Researcher: How does an antibody hold a mostly helical surface where arginines and lysines lie among exposed hydrophobic side chains? That is the problem posed by large ribosomal subunit protein uL29 from Prochlorococcus marinus.

The target: MARPEISEVTKLTDDDLKNKIDEIRKELFDLRFKRATRQLSETHRFKEARIQLAQLLTVQGDRNRSKTSS

The starting Fv: VH: QVQLQQSGPRLVRPSQTLSLTCAISGDSISSIGAFWSWIRQSPSRGLEWLGRTVYDSKFYNDYAVSVKSRITVNPDTSRNQFTLQLNSVTPEDTALYYCARDRGEGKSSAPGALFYWGQGTLVTVSS VL: QSALTQPASVSGSPGQSITISCTGTSSDFGDYSFVNWYQQHPDKAPKVLLYEFSQRPSGVSSRFSGSKSGNTASLTISGLQAEDQADYHCSSEGDKPIAVFGGGTKLTVL

Modeller: It has to cover nonpolar patches without stranding charges away from water. Every structure and outcome here is computed, so each is a plausible estimate and not a measurement. Numbering runs sequentially along each chain. Antibody residues are marked VH or VL, and unmarked ones are the target's. The template is the best design so far.

Researcher: I claim VH F35D + VL Y32E + VL E52Q binds better than the start. Agree or disagree?

Modeller: Disagree; it is predicted to bind far worse. In the start, VH Phe35 rests on Arg32 and Ala36, VL Tyr32 covers Ile51, and VL Glu52 pairs with Arg25. The mutant gives up both rings and that charge pair, but cannot be placed reliably, so the blame stays unassigned.

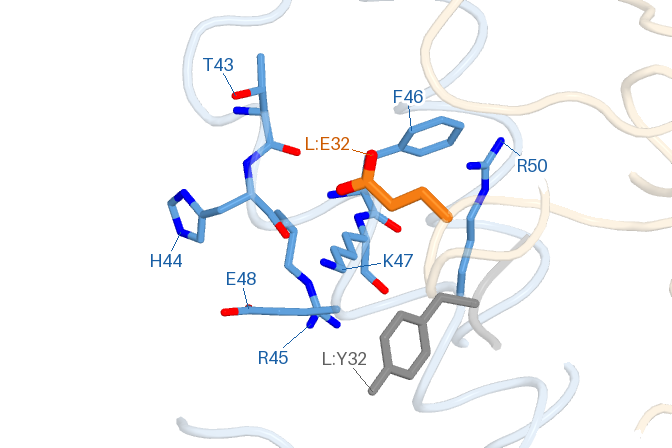
VL Y32E, overlaid on the template's pose near target Phe46, Lys47 and Arg50, with the old side chain gray, the new one orange and the target's residues blue. Throughout, dashed lines are the polar contacts of just the one model drawn; the text counts only contacts that most of the models share.

Researcher: Rate VH G33R + VH F35L + VL Y51R as a change to binding.

Modeller: Neutral, most likely, by prediction, so the template stays. VH Arg33 lies against Phe29 and Phe33 and forms a salt bridge with Asp30. However, VH Leu35 only grazes Arg32 and Ala36, and VL Arg51 brings positive charge near Arg25. Gains and losses may cancel.

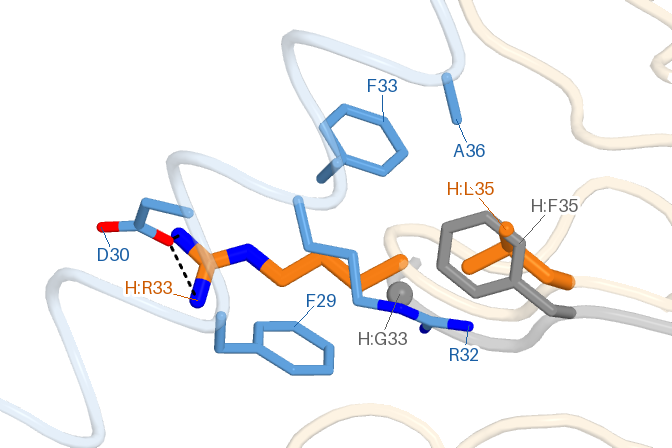
VH G33R + VH F35L beside target Phe29, Asp30, Arg32, Phe33 and Ala36.

Researcher: Would the antibody bind better or worse after VH P111G?

Modeller: Better, as modelled, and this becomes the template. The proline's packing on Arg32 mostly goes, but VH Ala110 now meets Leu28, and VL Tyr32 reaches Arg50 and Ala54. Glycine's freer backbone may let CDR-H3 settle more comfortably.

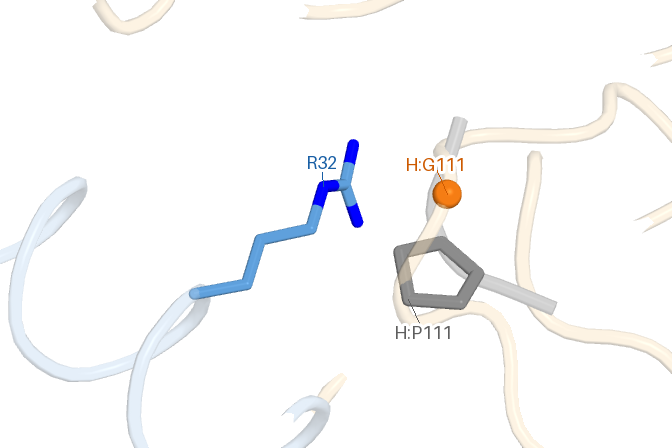
VH P111G beside target Arg32.

Researcher: Suppose VH F35R + VH G112L + VL F53I beats that template. Do you agree?

Modeller: No; predicted binding is far worse, with no dependable pose. VH Phe35 had packed against Arg32, Phe33 and Ala36, while the other two sites made only glancing contact. An arginine beside Arg32 could be repelled, though that mutation is not isolated.

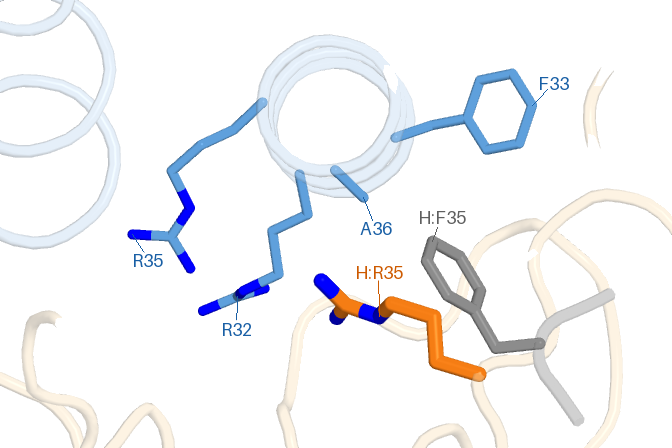
VH F35R beside target Arg32, Phe33, Arg35 and Ala36.

Researcher: How do you rate VH F35W + VH R103I + VH S109D?

Modeller: Probably harmful, according to the prediction. VH Trp35 keeps the phenylalanine's partners and adds Phe29, the other two sites stay marginal, and VL Gln55 loses its packing against Arg25. These contacts do not clearly explain the decline.

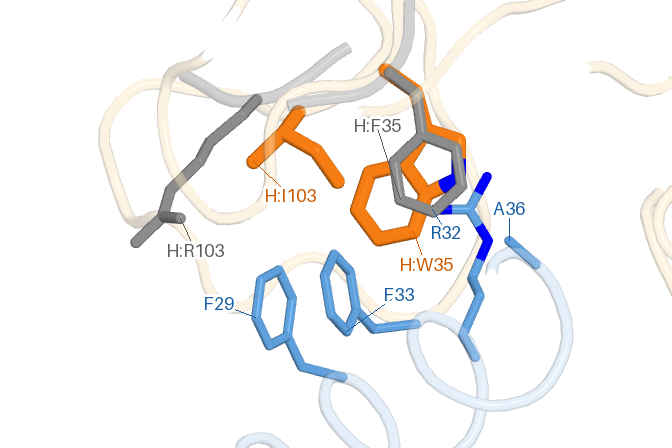
VH F35W + VH R103I beside target Phe29, Arg32, Phe33 and Ala36.

Researcher: Better or worse after VH S108T + VH G111A + VL Y32K?

Modeller: Far worse, the prediction suggests, and the mutant's placement is uncertain. VL Tyr32 had covered Arg50, Ile51 and Ala54, where lysine would add positive charge beside an arginine. VH Ala111 might also restrict the loop again.

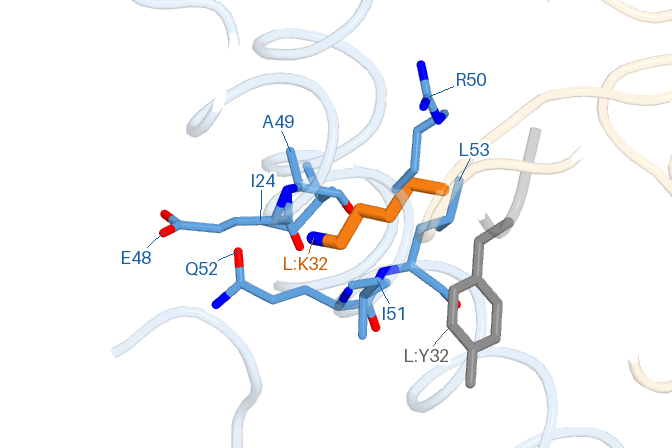
VL Y32K, overlaid on the template's pose near target Arg50, Ile51 and Leu53.

Researcher: My claim is that VH S109G + VL E52H + VL P97M improves on the template.

Modeller: I disagree; it is expected to bind worse. VL Met97 packs against Arg32, Arg35 and Phe46, far more than proline did, and VH position 109 stays peripheral. But VL His52 offers Arg25 a hydrogen bond in place of a salt bridge, a loss that may outweigh the packing.

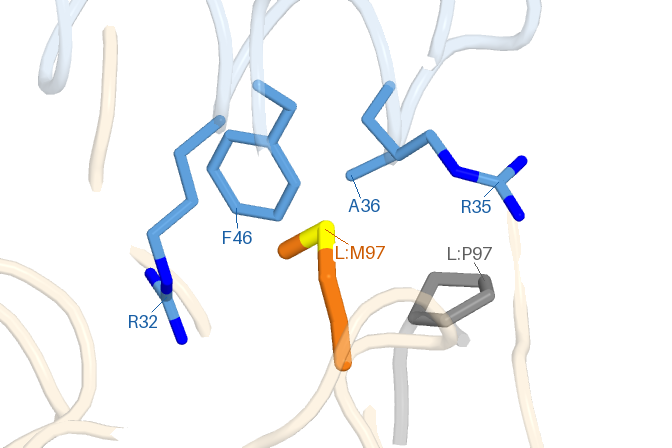
VL P97M beside target Arg32, Arg35, Ala36 and Phe46.

Researcher: Rate VH D56R + VH S108N + VL Y32T.

Modeller: Most likely beneficial, as computed, and it becomes the template. VH Arg56 keeps the aspartate's contacts with Phe33, Thr37 and Gln39 and adds packing on Gln39. VH position 108 shifts its light touch from Phe29 to Arg25. VL Thr32 keeps Ile51 and trades packing on Arg50 and Ala54 for Lys47. Elsewhere, VH Ile32 meets Phe33 and VL Gln55 meets Leu57. No single mutation can take the credit.

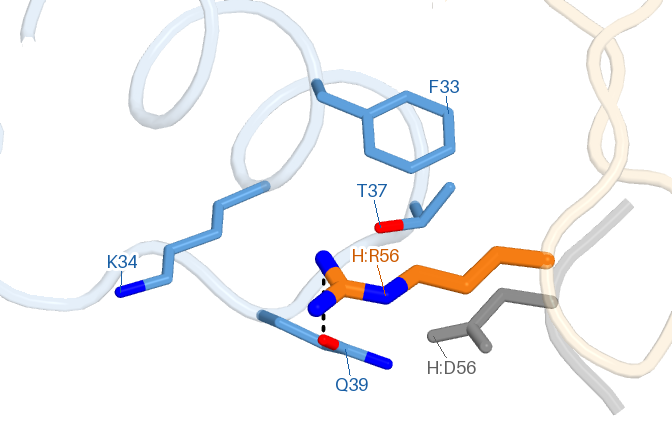
VH D56R beside target Phe33, Lys34, Thr37 and Gln39.

Researcher: Would binding be better or worse after VH R56D + VL T32Y + VL F34D?

Modeller: Better, by prediction, so this is the new template. Two mutations restore starting residues, while VH Asn108 and VH Gly111 carry forward. VL Phe34 had lain against Arg50, Leu53 and Ala54; aspartate instead forms a salt bridge with Arg50. Next door, VL Ser33 gains hydrogen bonds to the Arg50 backbone and packs against Leu53. A small acidic residue plausibly lets CDR-L1 draw closer to the helix.

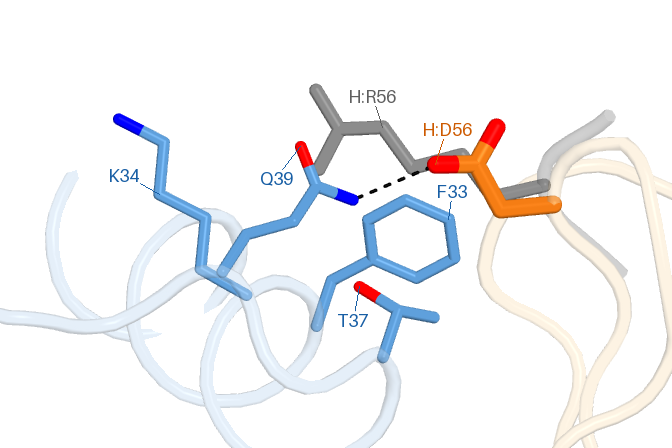
VH R56D beside target Phe33, Lys34, Thr37 and Gln39.

Researcher: VH Y55F + VL D31G + VL F53L makes a better binder: agree or disagree?

Modeller: Disagree; modelled binding is far worse. VL Gly31 loses the salt bridge to Arg3 and the packing on Ile51, and VL Leu53 keeps Leu57 but not Ala54. The backbone-to-backbone bond between VL Ser33 and Arg50 also goes. VH position 55 only skims Phe33 either way, so the VL mutations look more suspect.

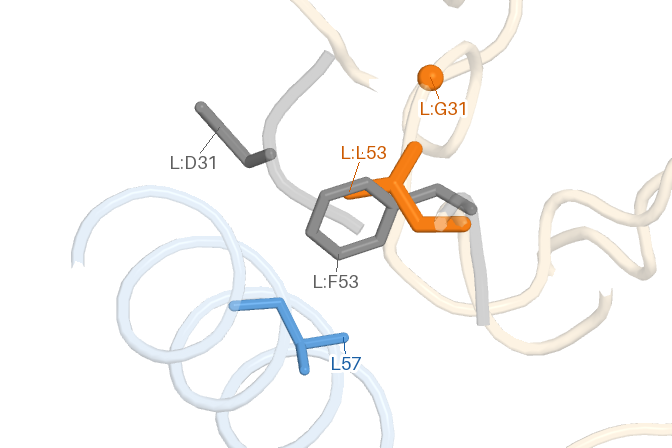
VL D31G + VL F53L with target Leu57, the template overlaid on the mutant's pose.

Researcher: What is your rating of VL D28L?

Modeller: Very harmful, most likely, going by the prediction. VL Asp28 pairs with Lys47, whereas leucine finds no steady partner. VL Asp31 also leaves Ile51, and VL Ser33 loses its bonds to Arg50, suggesting that this charge pair helps position the whole loop.

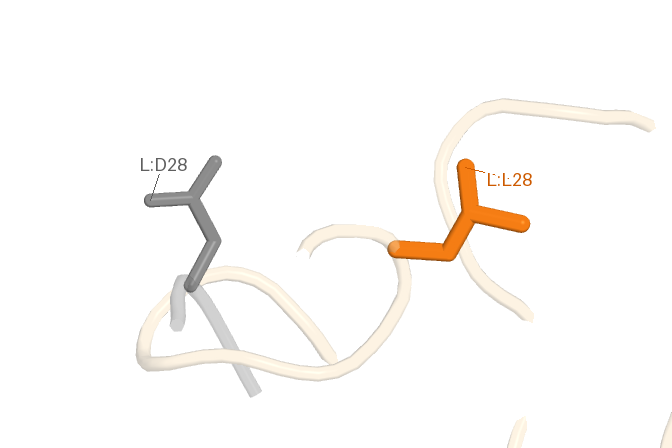
VL D28L, the template overlaid on the mutant's pose, with no target residue near enough to draw.

Researcher: Better or worse with VH D56S + VH G106S + VL D34F?

Modeller: Apparently far worse, as computed. VH Ser106 gains contact with Lys26, but VH Ser56 drops the hydrogen bond to Gln39. VL Phe34 rests on Leu28 and Leu53 at the cost of the Arg50 salt bridge. The added packing seems a poor exchange for those polar links.

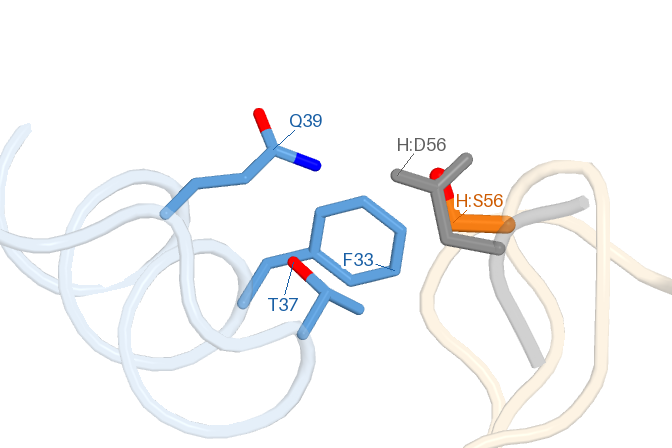
VH D56S beside target Phe33, Thr37 and Gln39.

Researcher: I propose that VL Q55V + VL K96Y + VL P97D outdoes the template. Agreed?

Modeller: No; it is predicted to bind worse. VL Val55 keeps Leu57 but cannot hydrogen-bond to Arg25, and VL Tyr96 replaces a backbone hydrogen bond to Arg35 with packing. VL Asp97 gains a salt bridge to Arg35 while VL Glu93 loses its own, so the new acid may merely displace an existing partner.

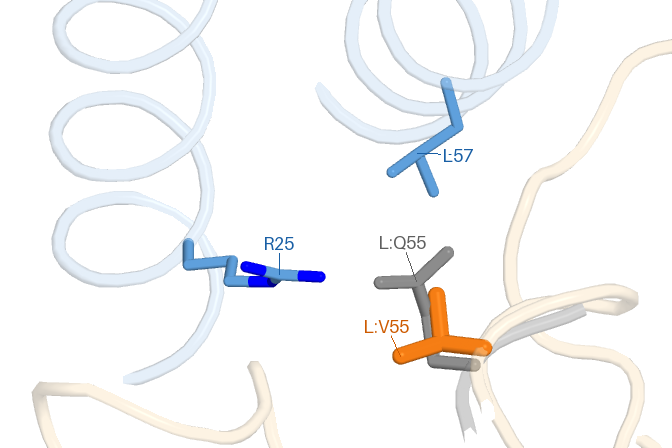
VL Q55V beside target Arg25 and Leu57.

Researcher: Rate VH D56S + VH K107P + VL D34F.

Modeller: Probably very harmful to predicted binding. VH Ser56 retains only Thr37, and VH Pro107 touches Lys26 where lysine met Asp22. VL Phe34 packs against Leu28, Arg50 and Leu53, but a ring cannot balance the arginine's charge. Any of these may contribute.

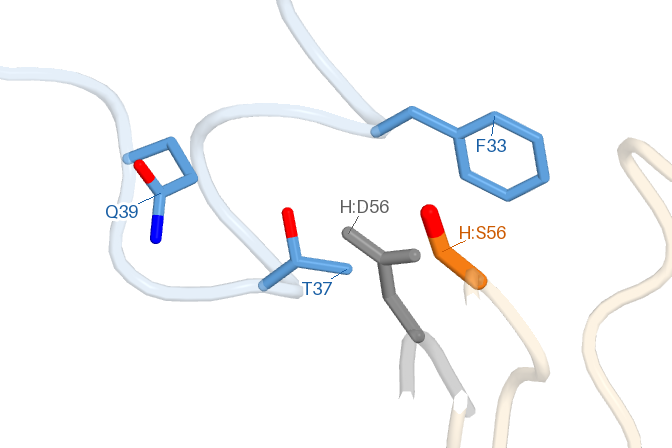
VH D56S with target Phe33, Thr37 and Gln39.

Researcher: Would VL E52M bind better or worse?

Modeller: Far worse, it appears from the prediction. Methionine still lies against Arg25 but loses the salt bridge and the Leu53 contact, and CDR-L1 loosens too. Glutamine and histidine here also belong to poorer mutants, which fits a need for negative charge.

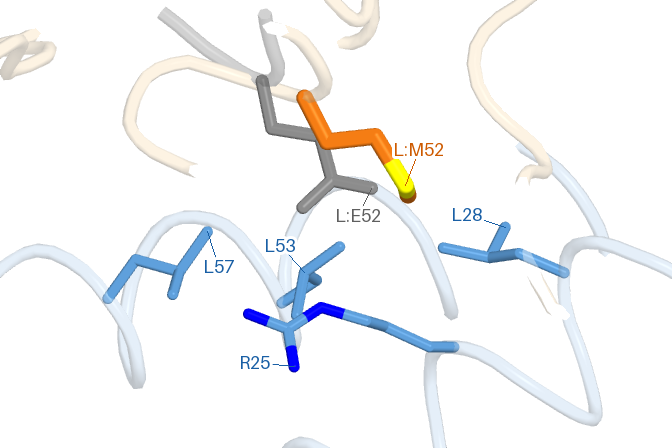
VL E52M beside target Arg25, Leu28, Leu53 and Leu57.

Researcher: Agree or disagree that VH D102E + VH A110P + VL D34I is an improvement?

Modeller: Disagree; computed binding is far worse. VH Glu102 preserves the salt bridge to Arg32, and VH Pro110 adds Arg25 to the Leu28 contact. VL Ile34 hardly reaches the target, making the lost pairing with Arg50 the most visible suspect.

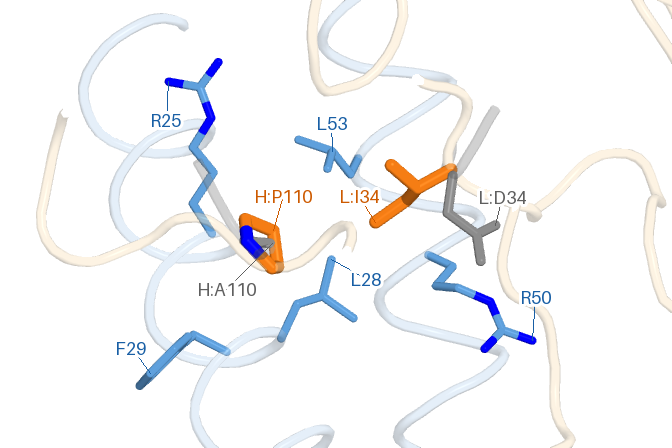
VH A110P + VL D34I beside target Arg25, Leu28, Phe29, Arg50 and Leu53.

Researcher: How does VH N61D + VH S109N + VL Q55K rate?

Modeller: Most likely very harmful, as modelled, with no trustworthy pose. In the template, VH Asn61 makes a backbone hydrogen bond with Arg38, VH Ser109 brushes Arg25, and VL Gln55 hydrogen-bonds to Arg25 and rests on Leu57. Lysine beside Arg25 may be repelled, though the cause is not isolated.

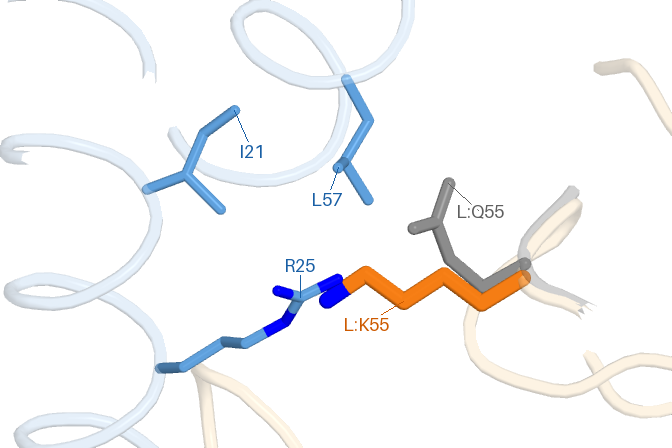
VL Q55K, overlaid on the template's pose near target Ile21, Arg25 and Leu57.

Researcher: Would the antibody bind better or worse after VL D34I alone?

Modeller: Far worse, apparently, by prediction. Isoleucine packs against Arg50 and Leu53, but the salt bridge goes, along with the VL Ser33 hydrogen bonds to Arg50. This mutation suffices for a large drop, supporting the inference that aspartate both pairs with the arginine and seats the loop.

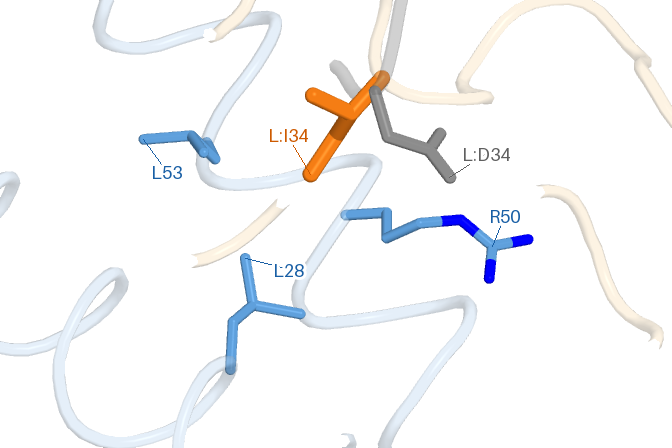
VL D34I beside target Leu28, Arg50 and Leu53.

Researcher: Which design comes out best overall?

Modeller: The overall best is the start with VH S108N + VH P111G + VL F34D. It is predicted to bind far better than the start, with a confidently modelled interface.

Its sequence: VH: QVQLQQSGPRLVRPSQTLSLTCAISGDSISSIGAFWSWIRQSPSRGLEWLGRTVYDSKFYNDYAVSVKSRITVNPDTSRNQFTLQLNSVTPEDTALYYCARDRGEGKNSAGGALFYWGQGTLVTVSS VL: QSALTQPASVSGSPGQSITISCTGTSSDFGDYSDVNWYQQHPDKAPKVLLYEFSQRPSGVSSRFSGSKSGNTASLTISGLQAEDQADYHCSSEGDKPIAVFGGGTKLTVL

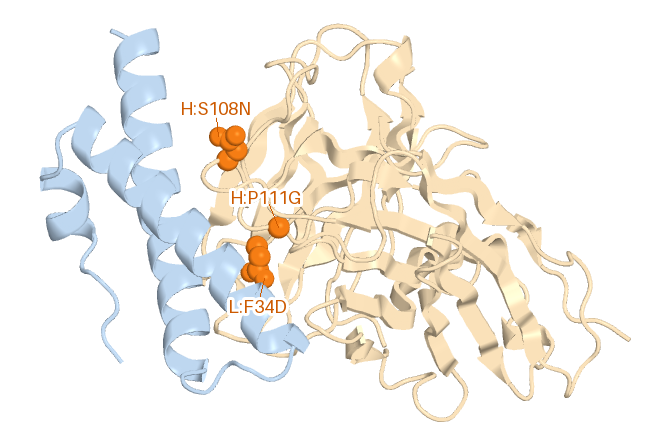
The whole final complex, with the target pale blue, the antibody pale orange and side chains that differ from the start as orange spheres.

Researcher: What does this target want from a binder?

Modeller: The predictions favor acids placed against its basic residues. Single mutations support VL Asp28 at Lys47, VL Asp34 at Arg50 and VL Glu52 at Arg25. The modelled interface also pairs VL Asp31 with Arg3, VL Glu93 with Arg32 and Arg35, VL Asp95 with Arg50, VH Asp102 with Arg32 and VH Asp62 with Arg38. Glycine is favored over proline at VH position 111. Less certainly, the predictions favor keeping the rings of VH Phe35, VL Tyr32 and VL Phe53, and hydrogen-bonding side chains at VH position 56 and VL position 55. They caution against new positive charges beside the target's arginines and, above all, against trading a paired acid for hydrophobic packing.